# A nanobody against a uracil-DNA glycosylase-like protein

The target is a uracil-DNA glycosylase-like domain-containing protein from Bradyrhizobium, possibly a single domain of it: MDKAKALLELVAKRRRETHTQYHHFHSFDGGIWDFDYVVPWTKSACNLNARLMIIGQDWASEEFLRSPKNNKPDRIAARKATGQDEKLRTNRRLKELLEKHFSLSFSETYATDVFVFIKPGDMGTNIPKPDMLYCACKYTFPQIDQVQPVMAICLGAATFNSLREALKYPAMPFKEACEPSPHTVYSRTRTEIFGVPHTGFRGESNAGGMENVDRIWARLAEHFSNKHSSTPSTLVQPPPDHPCG

The starting binder is a 125-residue nanobody: QVQLVESGGGLVQAGGSLRLACIASGRTISFYAMAWFRQAPGKEREFVAAIRGFDDDTYYGESVKGRFTISRDNAKNTVYLQMNRLKPEDTAVYFCAAVIPFFDTEGLEENIDFWGQGTQVTVSS

The two are predicted to dock like this:
Amino acid sequence: MDKAKALLELVAKRRRETHTQYHHFHSFDGGIWDFDYVVPWTKSACNLNARLMIIGQDWASEEFLRSPKNNKPDRIAARKATGQDEKLRTNRRLKELLEKHFSLSFSETYATDVFVFIKPGDMGTNIPKPDMLYCACKYTFPQIDQVQPVMAICLGAATFNSLREALKYPAMPFKEACEPSPHTVYSRTRTEIFGVPHTGFRGESNAGGMENVDRIWARLAEHFSNKHSSTPSTLVQPPPDHPCG
Amino acid sequence: QVQLVESGGGLVQAGGSLRLACIASGRTISFYAMAWFRQAPGKEREFVAAIRGFDDDTYYGESVKGRFTISRDNAKNTVYLQMNRLKPEDTAVYFCAAVIPFFDTEGLEENIDFWGQGTQVTVSS
């Protein structure tokens, strides 16, 4: 199947969502955020053959998108062009970690978010577990099915555990989630799923600071390189199972 | 907070039909798996039917399969249980429940966020 076409079908599903509990990308700024990607972030990281996926929690909140300081013309133009806001520390730090440890640019990855709507409140507003799991099952895993990465890195505990619980595993303490063994594996694509601390100030502080975060990334990058260099050319197709059922 | 209110119960003759409704308020039910359970006097609570939020896939207990149909109307934030060819054994209090969306029929009660208060269904012979 054409990967690009299958991903556009997911975008069509997102556009047909009819709930009123959350806003949609098309509800803001005359619809300029309603790109032909499941979430806007993917616009800058849409490598359909990526071996590494990056999975965040959500793209933006209502208060972020309505705040005048976040929506000056140059910021809107940059965000429309890239699907991200590079003035956010979280985005700059992520790019630094990818380049330093994986020798990858952001554009060489496939990036997405679990939550595909706009939450009320600010960027720190929690998203209830059922809502995260709904999005993981309907949108996140179908994107993994198409891209078939070797590794997916989840930013933060809520993101990681929503994928883990969608695979019918219990939630895992985040310190364990950052260890390379044991891992959470999506058997359908053989994708190994890891968590890393969120790259915001609080996330890195809670993880023991920037040096400890760098060590976590270095270990994952070493694991990623070992899988690549030792992988034979023949891969077994995973059995067709829905991850959430 | 989600509140679930069942309606549509009552007395019906064997072979008849009833349609139960469960109206949710507070949040959309489209993100949940929604389920019906029933409990007859002196018996353990029994799974009846479920519908998942993300794909609308449906699941039925063996004793009701082919006779009962679960459905939902997201515009009305409502889940229905159409009960056909009712038997005296179907007599119970029927409960609506909101369930974490990724679970199948095993362990459903352990993953319920919200229960309704129940509606009585009585099937006379």
């Amino acid at each position: 199947m054409d990967k690009a076409k299958a991903l556009l079908e997911l975008v069509a599903k997102r556009r047909r969502e009819t709930h009123t509990q959350y806003h949609h990308f098309h509800s803001f700024d005359g619809g300029i955020w309603d790109f032909d990607y499941v979430v806007p972030w993917t616009k800058s990281a849409c490598n359909l053959n990526a071996r590494l996926m990056i999975i965040g929690q959500d793209w933006a909140s209502e208060e972020f998108l309505r705040s005048p300081k976040n929506n000056k013309p140059d910021r809107i133009a940059a965000r429309k062009a890239t699907g991200q806001d590079e003035k956010l520390r979280t985005n700059r730090r992520l790019k630094e970690l990818l380049e330093k440890h994986f020798s990858l640019s952001f554009s060489e990855t496939y990036a997405t978010d679990v939550f595909v709507f706009i939450k009320p409140g600010d960027m720190g507003t929690n998203i209830p577990k059922p809502d995260m799991l709904y999005c993981a099952c309907k949108y996140t895993f179908p994107q993994i099915d198409q891209v078939q990465p070797v590794m997916a890195i989840c930013l933060g505990a809520a993101t990681f555990n929503s994928l883990r619980e969608a695979l019918k595993y219990p939630a895992m303490p985040f310190k364990e989630a950052c260890e390379p063994s044991p891992h959470t594996v999506y058997s359908r694509t053989r994708t190994e799923i890891f968590g890393v601390p969120h790259t915001g100030f609080r996330g890195e502080s809670n993880a023991g600071g920037m040096e400890n975060v760098d060590r976590i990334w270095a270990r994952l990058a070493e694991h990623f390189s070992n899988k690549h260099s030792s992988t034979p050319s023949t891969l077994v197709q995973p059995p067709p199972d829905h991850p959430c059922g | 907070q989600v509140q679930l209110v069942e309606s549509g119960g009552g007395l019906v003759q064997a072979g008849g039909s009833l349609r139960l409704a469960c109206i949710a308020s507070g949040r959309t039910i489209s993100f949940y798996a929604m389920a019906w359970f029933r409990q007859a006097p002196g018996k353990e609570r029994e799974f009846v039917a479920a519908i998942r939020g993300f794909d609308d896939d449906t699941y039925y207990g063996e004793s009701v399969k082919g006779r009962f149909t679960i459905s939902r109307d997201n515009a009305k934030n409502t889940v229905y249980l159409q009960m056909n060819r009712l038997k005296p054994e179907d007599t119970a209090v029927y409960f609506c429940a909101a369930v974490i969306p990724f679970f199948d029929t095993e362990g459903l009660e352990e993953n319920i966020d919200f229960w309704g208060q129940g509606t009585q269904v009585t099937v006379s012979s």

The site centers on two helical stretches of the target, one carrying Pro130, Asp131, Leu133, Tyr134, Cys137 and Lys138, the other Glu165 and Ala166. Loops holding His19, Tyr22, Phe117 and Lys168 border them. The nanobody's CDR1 lies around Asp131, CDR2 near Lys138, and CDR3 between Pro130 and Lys168. Residues are numbered sequentially along each chain, without antibody numbering.

All structures and outcomes here are computational predictions, untested by experiment. Each round mutates the current lead, the best design so far, and is judged against it.

## CDR1 at Pro130

Round 1 tests Tyr32→Phe, at a CDR1 residue that rests on the target's Pro130. The mutation is predicted to be harmless but brings no advantage, so the starting design remains the current lead. Phe32 keeps the proline contact, and the binder's Ile100 picks up target Leu133. The ring seems to do the work without needing its hydroxyl.

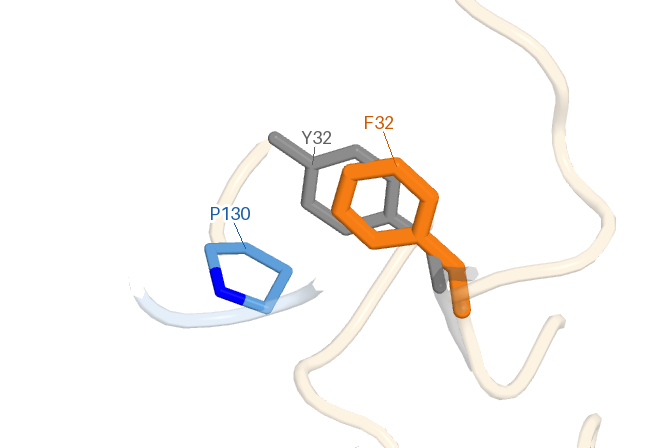
Tyr32→Phe beside target Pro130, with the old side chain gray, the new one orange and target residues blue. Each close-up shows one of several predicted models, with close polar atoms joined by dashes; the text counts only contacts that most of the models share.

## CDR3 beside Lys168

Round 2 makes Phe103→Leu/Gly107→Arg, at CDR3 positions that have no consistent contact with the target. The pair outperforms the starting design by a wide margin in silico and becomes the current lead. Leu103 grazes target Lys168, and Arg107 hydrogen-bonds to that lysine's backbone. Elsewhere, the binder's Pro101 gains target Tyr134, while its Arg52 loses a hydrogen bond to the backbone of target Cys244. The added bond and a better-seated loop may explain the gain, but neither mutation can be credited alone.

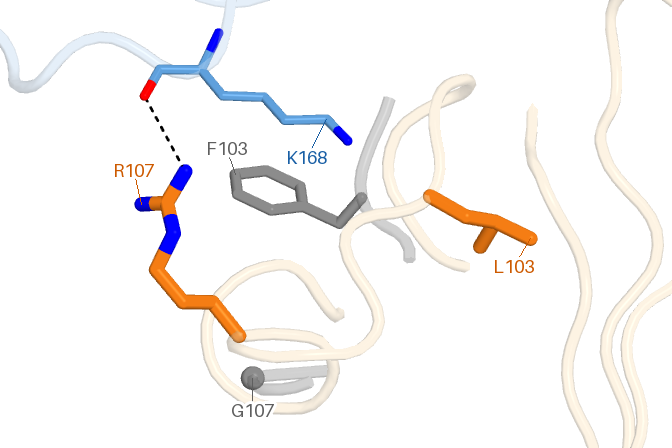
Phe103→Leu/Gly107→Arg with target Lys168.

## The surface around Tyr134

In round 3 the mutation is Phe31→Ser. This CDR1 ring nestles among the target's His19, Gln21, Tyr22, Phe117, Asp131 and Tyr134. The change is predicted to be very harmful and is discarded. No reliable binding pose emerges, probably because a small polar serine cannot fill this largely aromatic hollow.

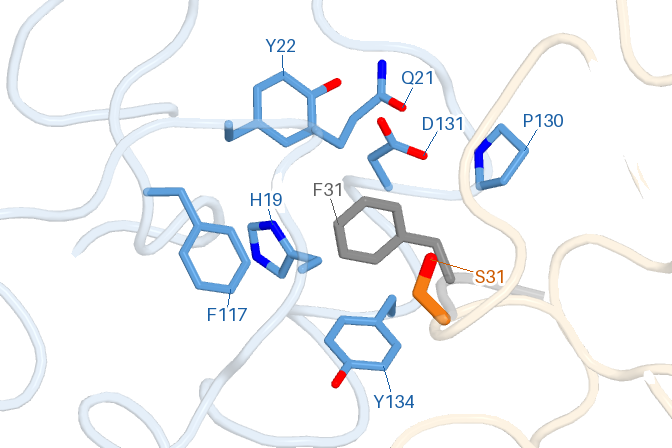
Phe31→Ser laid onto the current lead's pose, among target His19, Tyr22, Phe117 and Tyr134.

Round 4 turns to CDR3 with Pro101→Tyr, replacing a proline that sits against target Pro130, Leu133 and Tyr134. In silico, the variant underperforms badly, and the proline stays. Again the binder cannot be placed with confidence. Tyrosine may be too bulky here, and it also removes proline's restraint on the loop backbone.

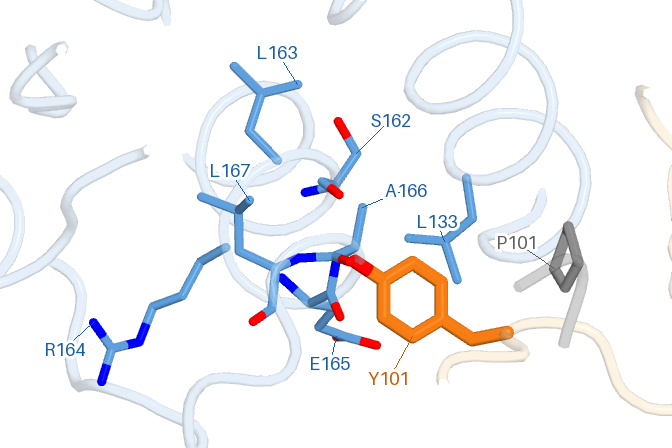
Pro101→Tyr laid onto the current lead's pose, near target Leu133, Glu165 and Ala166.

Round 5 brings Phe54→Trp to CDR2, where the phenylalanine lies on target Tyr134, Cys137 and Lys138. The mutation is predicted to be helpful and joins the current lead. Trp54 touches the same residues, so the benefit plausibly comes from its broader ring covering more of the helix, including the nonpolar stem of the lysine.

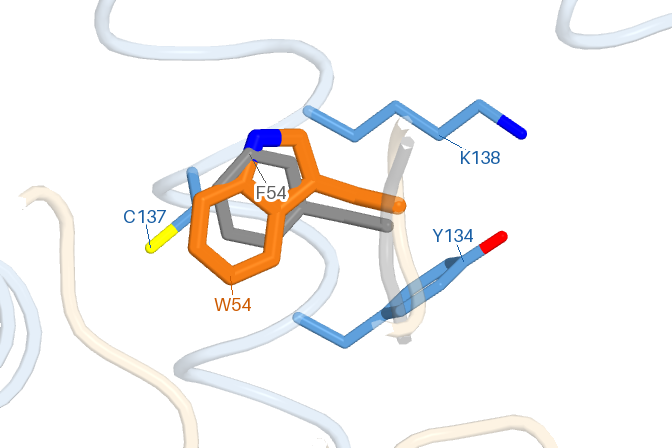
Phe54→Trp against target Tyr134, Cys137 and Lys138.

## The charged edge of the site

Round 6 tries Asn111→Lys, at a CDR3 residue that only brushes target Lys168. This variant underperforms in silico and is set aside. Lys111 does contact Lys168, but that brings two positive charges together, and their repulsion likely outweighs the extra packing.

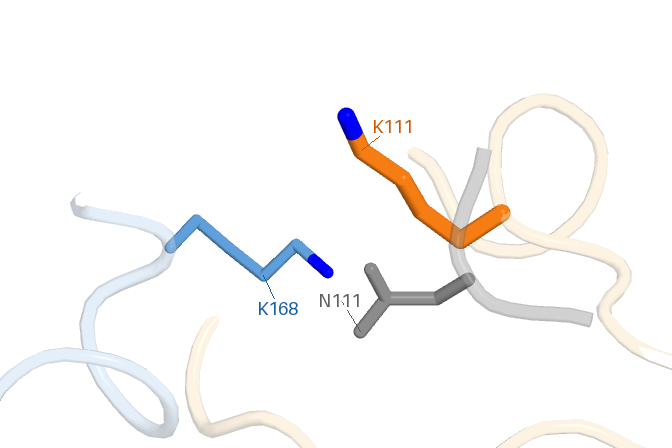
Asn111→Lys next to target Lys168.

## CDR3 over Pro130 and Leu133

Round 7 repeats Pro101→Tyr, now with Trp54 present and the proline still against target Pro130, Leu133 and Tyr134. The prediction is once more of severe harm, and the current lead stands. The pose remains uncertain, suggesting that the larger CDR2 ring cannot compensate.

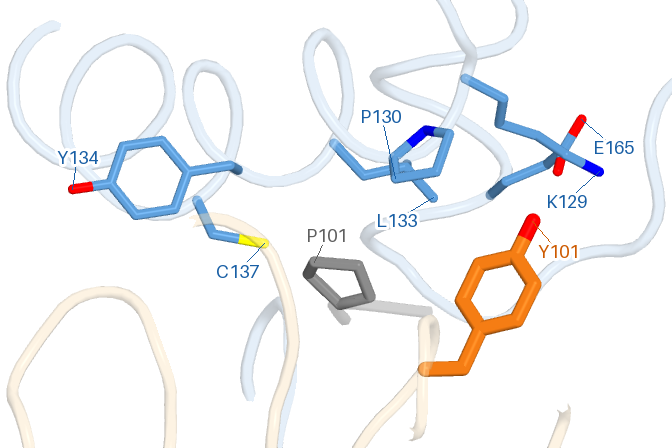
Pro101→Tyr with target Pro130, Leu133 and Tyr134.

Round 8 replaces the same proline, in the same surroundings, through Pro101→Leu. It underperforms heavily in silico and is dropped. The binder shifts, leaving Leu101 only skimming target Leu133 and Glu165. Its Trp54 reaches target Cys244, but Ile100 leaves Leu133, and Phe102 leaves Ala166 and Lys168. Nonpolar character alone appears insufficient at position 101.

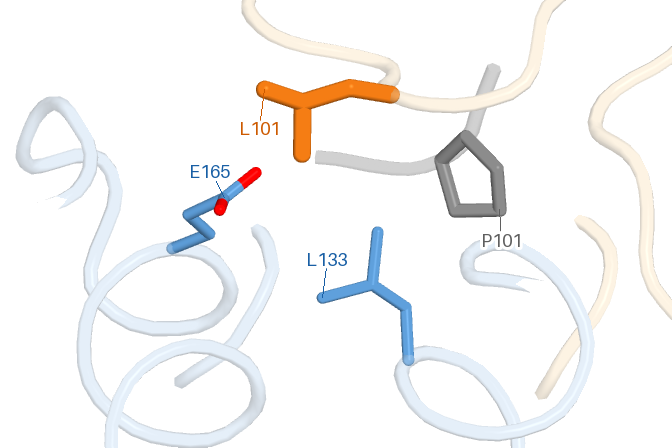
Pro101→Leu near target Leu133 and Glu165, with the earlier binder laid onto the new pose.

Next door, round 9 tests Ile100→Met, where the isoleucine contacts target Lys129 and Leu133. The mutation is predicted to be harmful, so isoleucine is kept. Met100 holds Lys129 but trades Leu133 for Pro130, while the binder's Phe102 moves from Ala166 onto Leu133 and Glu165. A branched side chain may seat the loop better than flexible methionine does.

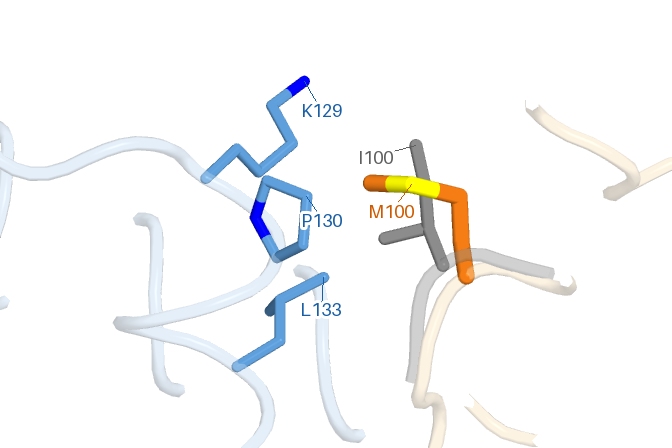
Ile100→Met among target Lys129, Pro130 and Leu133.

## CDR1 at Asp131

Round 10 combines Arg27→Gly/Phe31→Arg. Arg27 lies on target Pro128 and forms a salt bridge with Asp131, while Phe31 occupies the aromatic hollow. Together they underperform by a large margin in silico, and neither is retained. Gly27 makes no lasting contact. Arg31 takes over the salt bridge and keeps Tyr134 but abandons the rest of the hollow, and the binder's Pro101 loses target Pro130. New hydrogen bonds from Trp54 to target Lys138 and from Asn111 to target Lys168 do not make up for this. Losing the ring probably matters, given round 3, though the two effects cannot be separated.

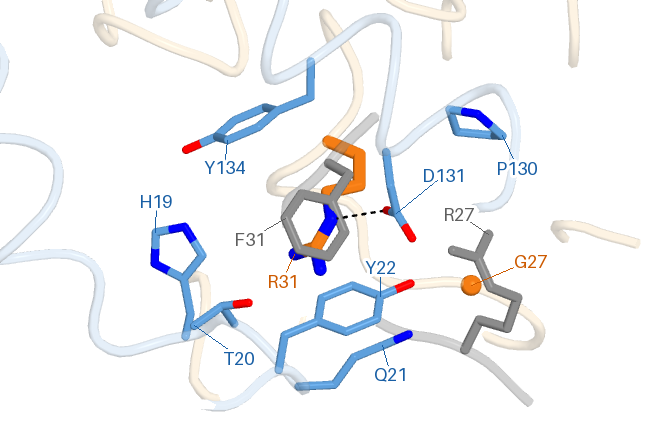
Arg27→Gly/Phe31→Arg with target His19, Tyr22, Asp131 and Tyr134.

## CDR3 from Pro130 to Lys168

Round 11 introduces Pro101→Ser at the proline lying on target Pro130, Leu133 and Tyr134. It is predicted to be strongly harmful and is not adopted. No dependable pose is found. Since small, aliphatic and aromatic replacements all fare poorly, bulk cannot be the whole explanation. Proline's compact ring and fixed backbone geometry are the likelier requirement.

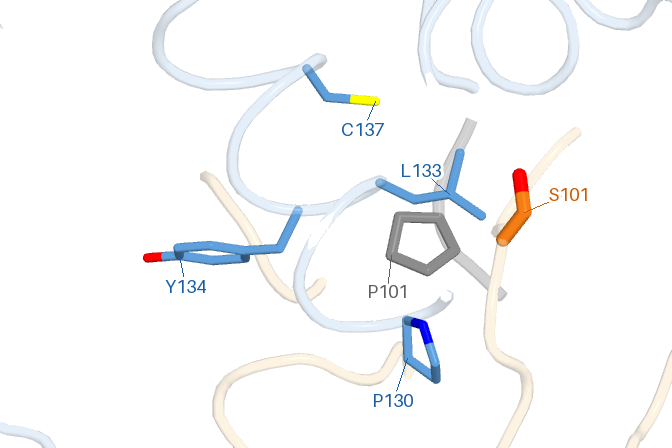
Pro101→Ser beside target Pro130, Leu133, Tyr134 and Cys137.

In round 12, Phe102→Glu replaces a ring that rests on target Ala166 and Lys168. The variant falls far short of the current lead in silico and goes no further. Glu102 forms a salt bridge with Lys168 but loses Ala166, and the binder's Ile100 slips off target Leu133. An exposed ion pair seems a poor substitute for nonpolar packing.

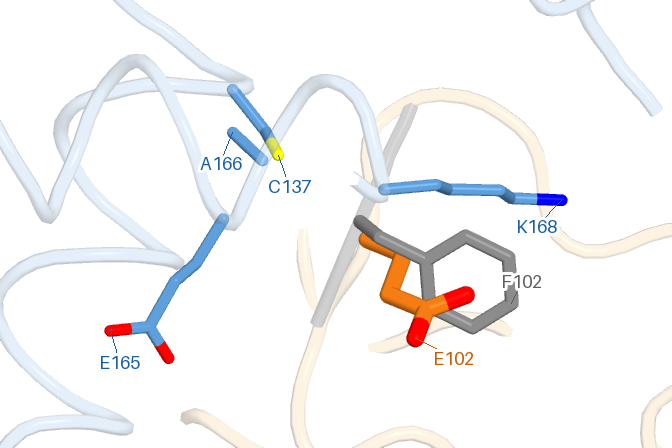
Phe102→Glu near target Glu165, Ala166 and Lys168.

Round 13 makes Glu110→Trp, at a residue in light contact with target Lys168. Predicted to be harmful, it is left behind. Trp110 finds no stable partner, and Ile100 again loses target Leu133. The mutation probably gives up a favorable charge near the lysine without burying the new ring against the target.

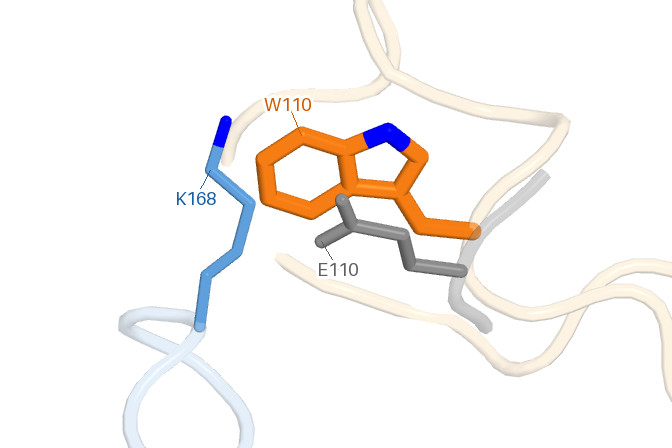
Glu110→Trp with target Lys168.

Round 14 tests Asp104→Thr. This aspartate forms a salt bridge with target Lys168 in the starting design but only grazes it in the current lead. The variant outperforms in silico and becomes the current lead. Thr104 is just as marginal a contact, yet the binder's Leu103 now settles on target Ala166 and Asn111 hydrogen-bonds to Lys168. The benefit appears indirect, perhaps because threonine lets the neighboring residues fit more closely.

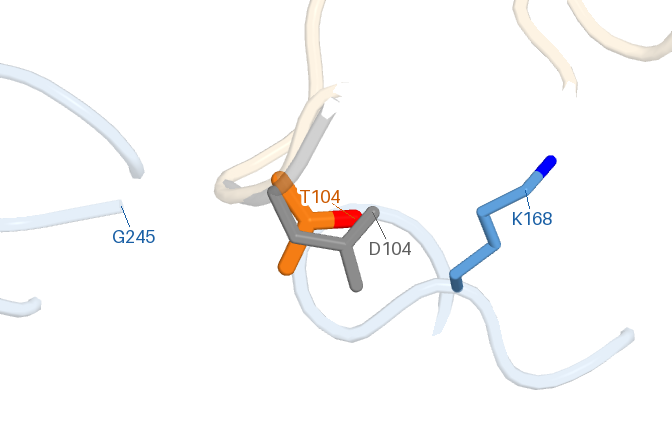
Asp104→Thr near target Lys168 and Gly245.

Round 15 applies Phe102→Arg to the ring on target Ala166 and Lys168. A large loss is predicted, so phenylalanine stays. Arg102 keeps both partners, adds Glu165 and hydrogen-bonds to its backbone, while Thr104 closes on Lys168. However, the binder's Arg27 loses target Pro128, and Ile100 loses Lys129 and Pro130. With either charge faring badly, position 102 seems to need an uncharged ring that keeps the rest of the interface seated.

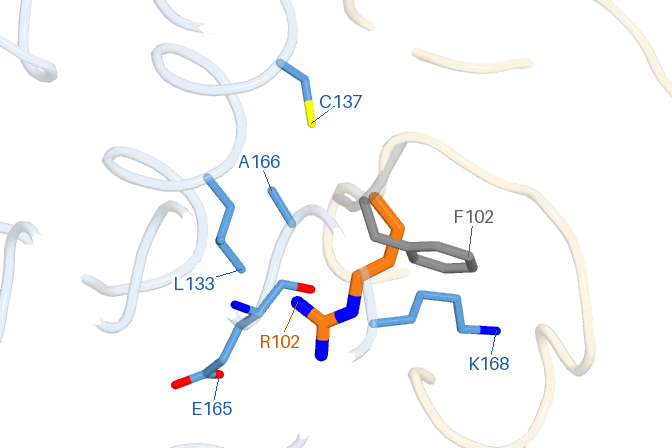
Phe102→Arg among target Glu165, Ala166 and Lys168.

## What the target asks of a binder

The best design comes from round 14 and carries Phe54→Trp/Phe103→Leu/Asp104→Thr/Gly107→Arg. It far outperforms the start in silico, with a confidently predicted interface.

Its sequence is: QVQLVESGGGLVQAGGSLRLACIASGRTISFYAMAWFRQAPGKEREFVAAIRGWDDDTYYGESVKGRFTISRDNAKNTVYLQMNRLKPEDTAVYFCAAVIPFLTTERLEENIDFWGQGTQVTVSS

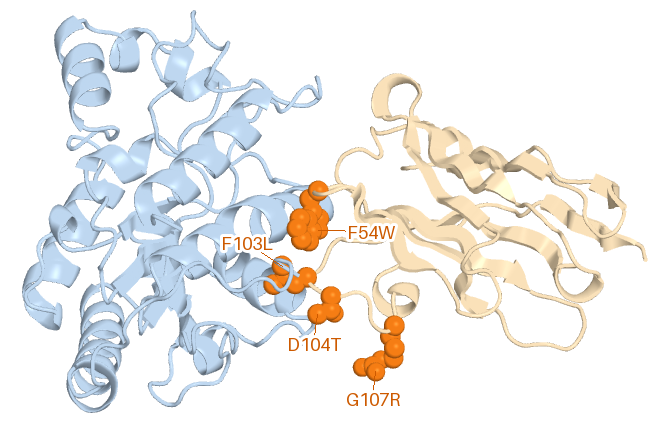
The whole final complex, with the target pale blue, the binder pale orange and side chains that differ from the start as orange spheres.

The predictions favor a nonpolar core on the binder. Phe31 fills the hollow by target Tyr22 and Phe117, either tyrosine or phenylalanine at 32 covers Pro130, and a broad Trp54 lies along Tyr134, Cys137 and Lys138. In CDR3, branched Ile100 and rigid Pro101 meet target Pro130 and Leu133, and Phe102 rests on Ala166. Leu103, tested only together with Arg107, ends up against target Cys137, Phe141, Ala166 and Leu167, with a backbone hydrogen bond to Ala166.

At the edges, the modelled interface uses polar partners. The binder's Arg27 pairs with target Asp131, while Glu110 forms a salt bridge and Arg107 and Asn111 form hydrogen bonds with target Lys168. Neutral threonine is preferred over aspartate at 104.

The predictions argue against replacing Pro101, putting methionine at 100, a positive charge at 111 or a bulky ring at 110. They also disfavor trading the rings at 31 and 102 for polar or charged side chains, even when a new salt bridge or hydrogen bond results.